# An antibody Fv against ketohydroxyglutarate aldolase

The target is ketohydroxyglutarate aldolase from Methylobacterium, possibly a single domain of it: MSEVQVSVSIPDSDRFESTVQAASAIGLKVQDKLDILGVATGSISRSALGKLRDVPGVDSVEVQREVGIPARVR

The starting Fv, numbered sequentially along each chain, is: VH: QVQLVQSGAEVKKPGSSVKVSCKASGGSSIIRDVSWVRQAPGQGLEWMGGIDLDEDTINYAQKFQGRVTITADESTSTAYMELSSLRSEDTAVYYCARGPGYLNIALGIWGQGTMVTVSS VL: DIQMTQSPSTLSASVGDRVTITCRASRDINLLLAWYQQKPGKAPKLLIYLAEFLGSGVPSRFSGSGSGTEFTLTISSLQPDDFATYYCQQADEDDPWTFGGGTKVEIK

Here is the predicted structure of the unmutated complex.
Amino acid sequence: MSEVQVSVSIPDSDRFESTVQAASAIGLKVQDKLDILGVATGSISRSALGKLRDVPGVDSVEVQREVGIPARVR
Amino acid sequence: QVQLVQSGAEVKKPGSSVKVSCKASGGSSIIRDVSWVRQAPGQGLEWMGGIDLDEDTINYAQKFQGRVTITADESTSTAYMELSSLRSEDTAVYYCARGPGYLNIALGIWGQGTMVTVSS
Amino acid sequence: DIQMTQSPSTLSASVGDRVTITCRASRDINLLLAWYQQKPGKAPKLLIYLAEFLGSGVPSRFSGSGSGTEFTLTISSLQPDDFATYYCQQADEDDPWTFGGGTKVEIK
């Protein structure tokens, strides 16, 4: 079971904190909250990436790196 | 839009079993999660169990443990609920439902319901 | 299993009233709570998920709040279409899901 490091774009500043809380409820282990930039970072299981993208207020989710397995080149 | 279409109404005798089907059609018909919820006449909603194919898990409500079996066939986009040892108090409308999109934390899409009547 | 206690069980109100329905969980369920509306002979319709987010096509007069063990559904100005039964439902990932007992909203 692999965890991935992600960067979560949350552009609506009025909804930043509530959106981060919702993302956390579905499994995001929050590491940094960069509310000025509208970005939250953390780790989540690969199987939950689709769920995270569907959280209201999340504009995009970018995978930074995979943890626990070798990265695939290509 | 995705729709959940359930099999037709059934009349059963006490002690028998019933198997209700729930087919996803239209839009994206991929089964990711399905819950089964029943409602006896004039009563509230009662969650029976659910299957989550992303997590490869099945959960049953304690009340139905041992009598209910939930399965899914991804190749036909169909989920099934089988309830055994039927009693008259199992007379109810049985719904299948799934989450909106990838979110399996709520039931956004519901089938039309299947009436199961248990009488002698 | 997590017990969901919904109150009141029946509520009489007039068009234009502000309506508040509460739901209490027997354990902390974080934000994993949904609200449903059901009319006789119909399947339930999702209103609110993750305690506060509106389902697709749901009018903005519906709102949800709460976290942990206490949750509220509010209808800011009741409309004729809103006379229905409302259910809360918890979706904790470690326990079977459960519904509240329902709240029937009737015309006064």

All structures and binding outcomes here are computed, and none has been measured.

## The light chain and the helix around target Ala22

With heavy Asn104Ser/light Leu50Ser installed in round 1, the Fv is predicted to be a poorer binder than the starting design, which remains the baseline. Heavy Asn104 in CDR-H3 only grazes target Lys51, and light Leu50 in CDR-L2 lightly touches target Ala22, Ile26 and Pro56. The variant has no reliable pose. Serine may be too small and polar for that nonpolar patch, but either substitution could be responsible.

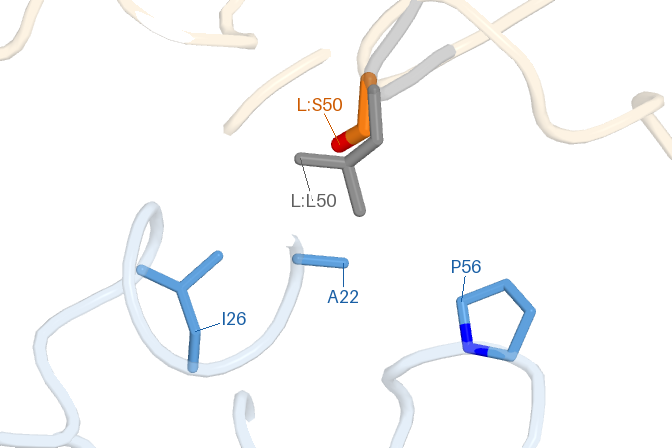
Light Leu50Ser, overlaid on the earlier design's pose near target Ala22, Ile26 and Pro56, with the old side chain gray, the new one orange and the target's residues blue. Only one of the repeated predictions is pictured each time, with dashes for its possible hydrogen bonds; the text goes by what most predictions agree on, which may be fewer bonds.

Round 2 tries light Leu31Ile/Leu32Ile, and the computed verdict is neutral. In CDR-L1, light Ile31 keeps the leucine's contact with target Gln21 and adds Ala22 and Ala25, while light Ile32 rests on target Ala25 as before. This helix face seems to accept either isomer, and the extra contacts bring no clear benefit. The leucines stay.

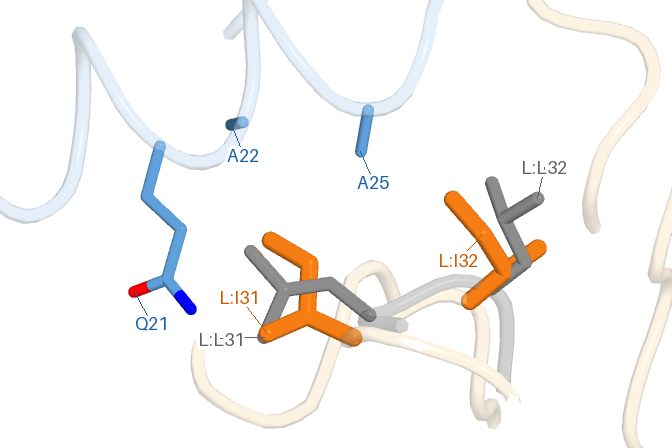
Light Leu31Ile/Leu32Ile beside target Gln21, Ala22 and Ala25.

## CDR-H3 and its surroundings

In round 3, heavy Tyr102His/light Tyr49Gln improves predicted binding and becomes the baseline. Heavy Tyr102 lay against target Gly50, Lys51 and Asp54, with a backbone hydrogen bond to that aspartate. Histidine keeps the Gly50 contact and the backbone bond, and gives up the other packing while adding a further hydrogen bond to target Asp54. A compact polar ring plausibly suits this charged surface.

At framework position 49 of the light chain, glutamine only brushes target Pro56, which the tyrosine packed against. Meanwhile heavy Leu103 picks up target Val55 and light Phe53 reaches target Arg15. The credit belongs to the pair.

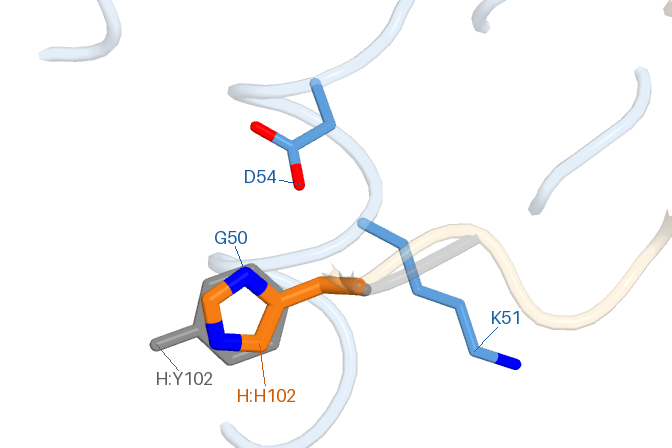
Heavy Tyr102His beside target Gly50, Lys51 and Asp54.

The round 4 variant, heavy Asp33Asn/light Ala91Ser, should bind more tightly than the baseline, and it is carried forward. Neither position, in CDR-H1 and CDR-L3 respectively, holds a steady target contact before or after, and light Leu31 even loses a contact with target Ala22. The contacts do not explain this gain.

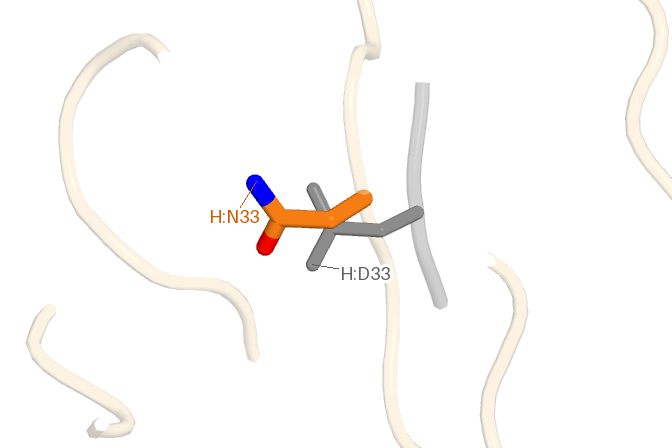
Heavy Asp33Asn, with no target residue close enough to draw.

## CDR-H2 and the light-chain patch

With heavy Asp54Asn/light Leu32Arg/light Glu52Thr installed in round 5, the Fv is predicted to be a far weaker binder. In the baseline, heavy Asp54 forms a salt bridge with target Lys51, light Leu32 covers target Ala25, and light Glu52 hydrogen-bonds to target Ser18. No dependable pose emerges for the variant, which is dropped. Neutralizing a lysine's partner and placing a charge against an alanine are both plausible costs, though neither is tested alone.

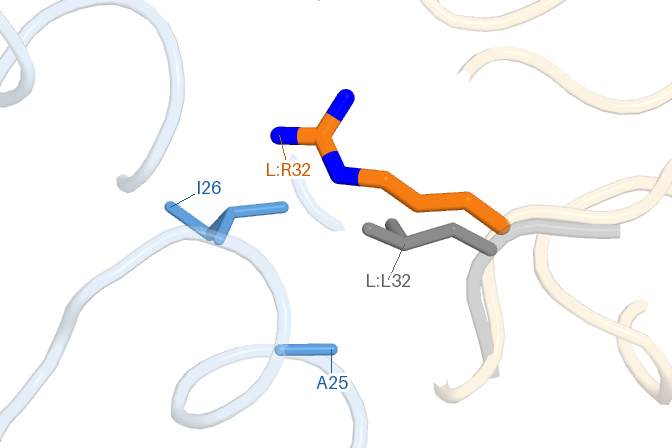
Light Leu32Arg near target Ala25 and Ile26.

For heavy Gly101Tyr/light Phe53Leu in round 6, the computed verdict is a large loss, so the baseline holds. Tyrosine at heavy 101 skims target Asp54 just as glycine did. Light Leu53 keeps the phenylalanine's contacts with target Ser18, Ala22 and Pro56 but no longer reaches Arg15.

Elsewhere, heavy Pro100 and Leu103 gain contacts with target Asp54, and light Gln49 with target Pro56. However, three links disappear: the salt bridge from heavy Asp52 to target Lys51, the hydrogen bond from heavy Glu55 to target Ser47, and the packing of light Asn30 on target Ala25. Changes this widespread suggest that the Fv has shifted on the target.

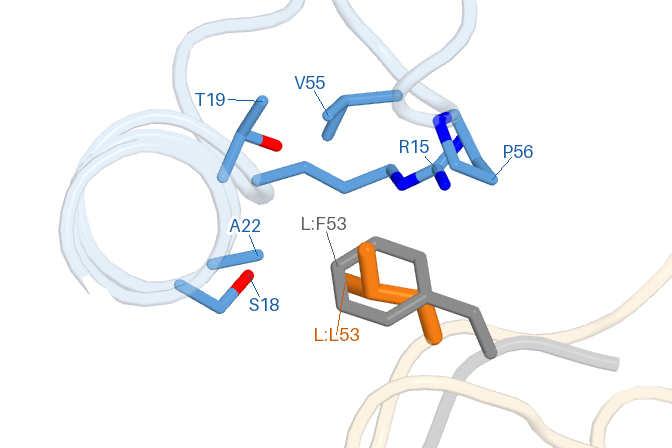
Light Phe53Leu among target Arg15, Ser18, Thr19, Ala22, Val55 and Pro56.

In round 7, heavy Glu55Ser/light Leu50Val sharply reduces predicted binding and is discarded. Heavy Glu55 hydrogen-bonded to target Ser47 and lay along Lys51, whereas the short, uncharged serine hardly reaches the lysine. Light Val50 keeps target Ala22 and adds Pro56, light Gln49 also settles on target Pro56, and light Glu52 pairs with target Arg15. Yet light Asn30 leaves target Ala25 and light Phe53 leaves target Ala22. The new contacts apparently cannot replace the glutamate's grip and the packing along the helix.

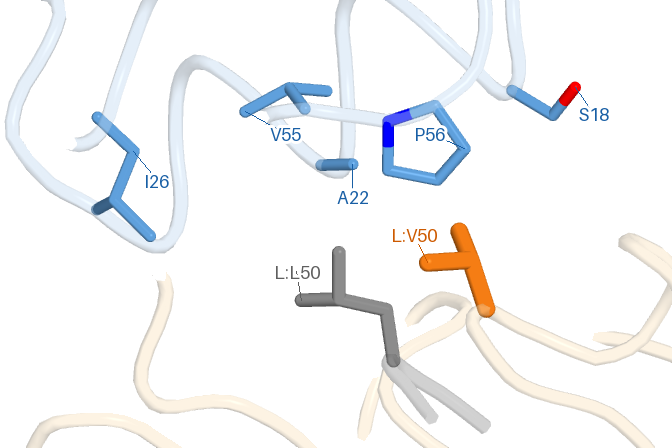
Light Leu50Val near target Ser18, Ala22, Ile26, Val55 and Pro56.

The round 8 variant, light Leu32Met/Phe53Trp, should bind less tightly than the baseline and is not kept. Light Met32 still covers target Ala25. Light Trp53 retains target Arg15 and Pro56 and adds Gly57, but abandons Ser18 and Ala22, and light Asn30 again loses target Ala25. The larger ring may fit poorly between helix and loop. Together with round 6, this hints that phenylalanine is the size this site prefers.

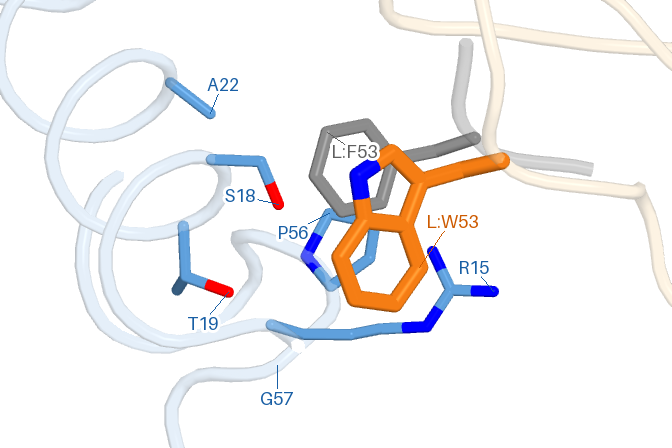
Light Phe53Trp among target Arg15, Ser18, Thr19, Ala22, Pro56 and Gly57.

## CDR-H3 against target Lys51 and Asp54

With heavy Asn104Asp/Ile105Ala installed in round 9, the Fv is expected to be an inferior binder, and the baseline stands. One might hope for a salt bridge to target Lys51, but the aspartate merely grazes it, as the asparagine did. Alanine gives up the isoleucine's light touch on target Ile26, and heavy Leu103 loses its packing on target Lys51. The pair may leave the loop less well supported.

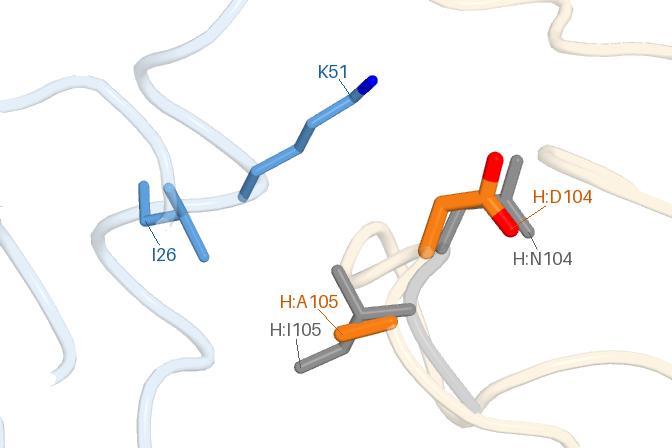
Heavy Asn104Asp/Ile105Ala near target Ile26 and Lys51.

Round 10 brings heavy His102Gly/heavy Ile105Arg/light Leu50Ile, and the computed verdict is a large loss. In the current baseline, heavy His102 packs against target Gly50 and Lys51, with backbone hydrogen bonds to Lys51 and Asp54. Heavy Ile105 brushes target Ile26, and light Leu50 rests on target Ala22. The variant cannot be placed with confidence and is set aside. Glycine removes the ring and may loosen the loop, while arginine brings charge to a nonpolar spot.

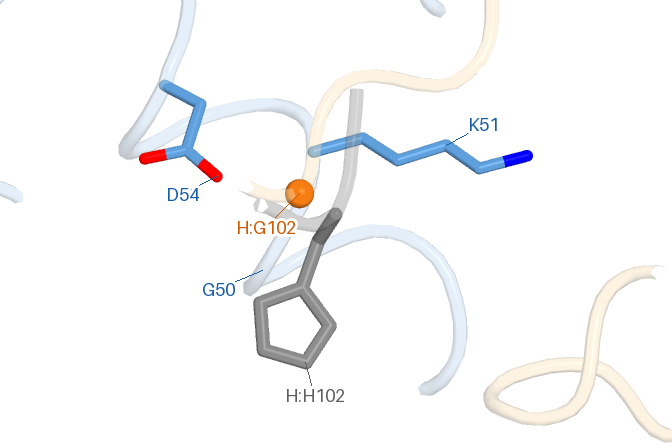
Heavy His102Gly beside target Gly50, Lys51 and Asp54.

In round 11, heavy Asp52Tyr/heavy Leu103Tyr/light Leu31Pro greatly weakens predicted binding, leaving the baseline unchanged. The original residues supply, respectively, a salt bridge to target Lys51, packing across target Lys51, Asp54 and Val55, and contact with target Gln21. No convincing pose survives. Lost charge, added bulk and a proline-constrained backbone could each contribute.

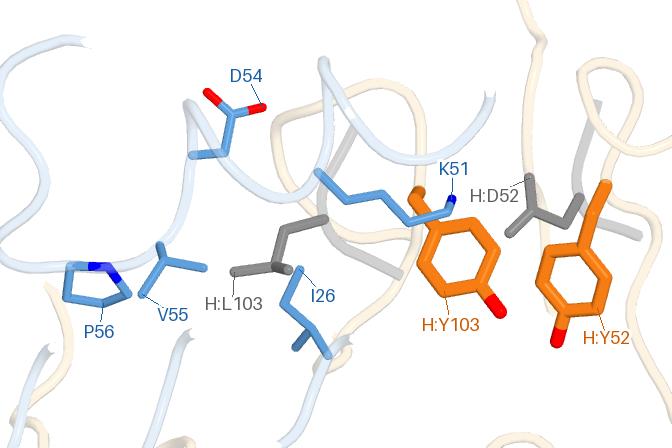
Heavy Leu103Tyr/Asp52Tyr, overlaid on the earlier design's pose near target Ile26, Lys51, Asp54, Val55 and Pro56.

The round 12 variant, heavy Leu103Val/light Leu32Pro, should bind far more weakly than the baseline and is dropped. Again the pose is uncertain. Valine is nonpolar but may be too short to span target Lys51, Asp54 and Val55 as leucine does, and proline may distort CDR-L1 where it meets target Ala25.

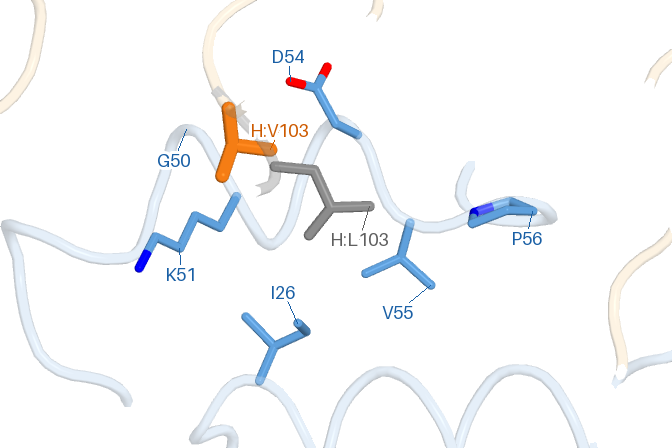
Heavy Leu103Val among target Ile26, Gly50, Lys51, Asp54, Val55 and Pro56.

With heavy Leu103Gln/light Leu50Arg installed in round 13, the Fv is predicted to be a much poorer binder, so the baseline stays. This variant also lacks a trustworthy pose. Glutamine has the reach but puts an amide where leucine packed on target Val55, and arginine places a charge where leucine met target Ala22. Larger, smaller and polar replacements of heavy Leu103 have now all fared badly, though always alongside other substitutions.

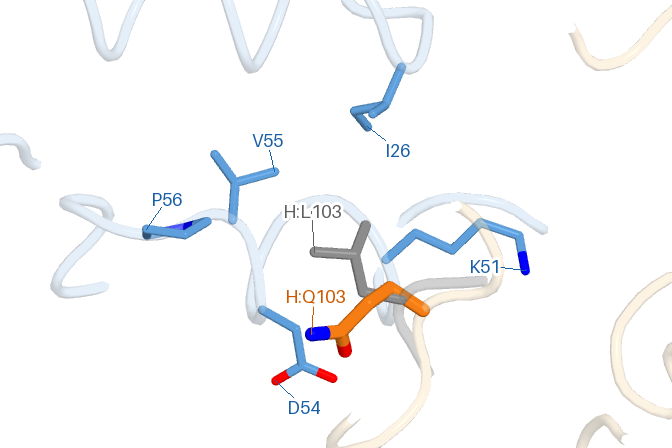
Heavy Leu103Gln, overlaid on the earlier design's pose near target Ile26, Lys51, Asp54, Val55 and Pro56.

## The rim of the interface

For heavy Ile105Val/light Glu93Lys in round 14, the computed verdict is a gain, and this becomes the baseline. Valine keeps the same faint contact with target Ile26, and light position 93 in CDR-L3 makes no lasting contact with either charge. The contacts offer no explanation. Longer-range electrostatics is one possibility, since the target is rich in acidic residues.

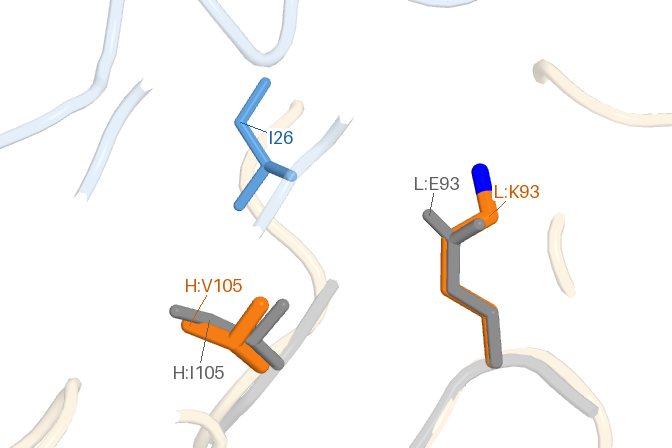
Light Glu93Lys and heavy Ile105Val, with target Ile26.

In round 15, heavy Arg32Tyr/light Glu52Ser/light Asp94Gly improves predicted binding and is kept. Heavy 32 and light 94 have no steady target contact in either form, and light Ser52 gives up the glutamate's by now marginal touch on target Ser18. The one new interaction is a backbone hydrogen bond from heavy Leu103 to target Asp54. Any benefit is probably indirect, and it cannot be assigned to one substitution.

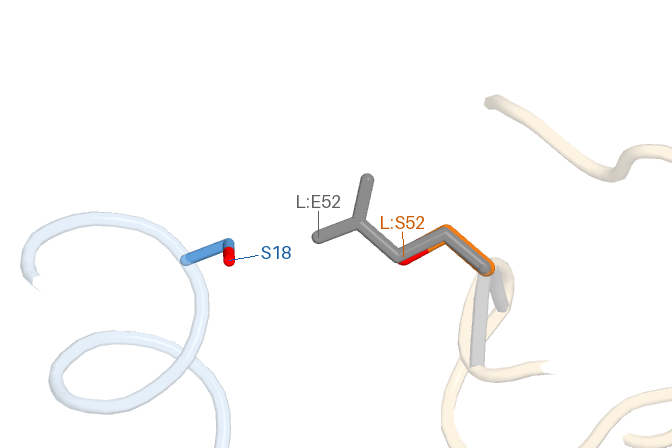
Light Glu52Ser near target Ser18.

## The complex as a whole

The best design combines the substitutions of rounds 3, 4, 14 and 15. It has a confidently modelled interface and is predicted to bind far better than the start.

Its sequence is: VH: QVQLVQSGAEVKKPGSSVKVSCKASGGSSIIYNVSWVRQAPGQGLEWMGGIDLDEDTINYAQKFQGRVTITADESTSTAYMELSSLRSEDTAVYYCARGPGHLNVALGIWGQGTMVTVSS VL: DIQMTQSPSTLSASVGDRVTITCRASRDINLLLAWYQQKPGKAPKLLIQLASFLGSGVPSRFSGSGSGTEFTLTISSLQPDDFATYYCQQSDKGDPWTFGGGTKVEIK

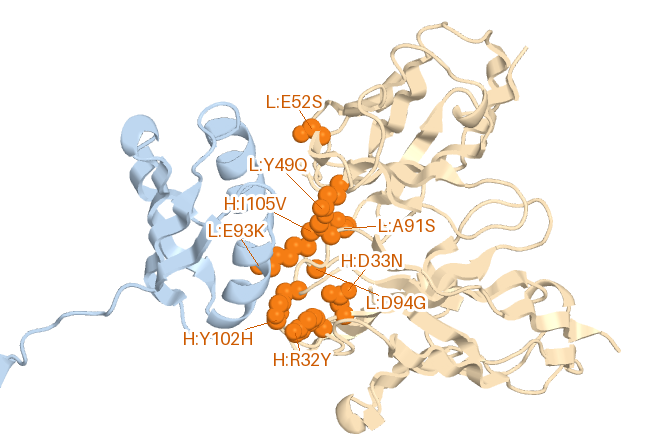
The whole final complex, with the target pale blue, the binder pale orange and the side chains that differ from the start as orange spheres.

## What this target wants

The predictions favor an acidic CDR-H2 around target Lys51. Heavy Asp52, Asp54 and Glu55 all form salt bridges with it in the final model, and the glutamate also hydrogen-bonds to target Ser47. Next to them, CDR-H3 does best with histidine at heavy 102, over target Gly50 and Lys51, and leucine at heavy 103, across target Lys51, Asp54 and Val55. Both make backbone hydrogen bonds to target Asp54.

On the light chain, the models favor medium-sized nonpolar side chains against the helix: leucine or isoleucine at 31 and 32 for target Gln21 and Ala25, and leucine at 50 near target Ala22. Light Asn30 should stay against target Ala25, and light Phe53 should span target Arg15, Ser18, Ala22 and Pro56.

The predictions argue against removing the acids around target Lys51, replacing heavy Leu103, resizing light Phe53, or putting arginine or proline into the nonpolar contacts, although these lessons all come from combined substitutions. The room for predicted improvement lies mostly at the rim, where several retained variants shed acidic side chains that make little or no contact with the target.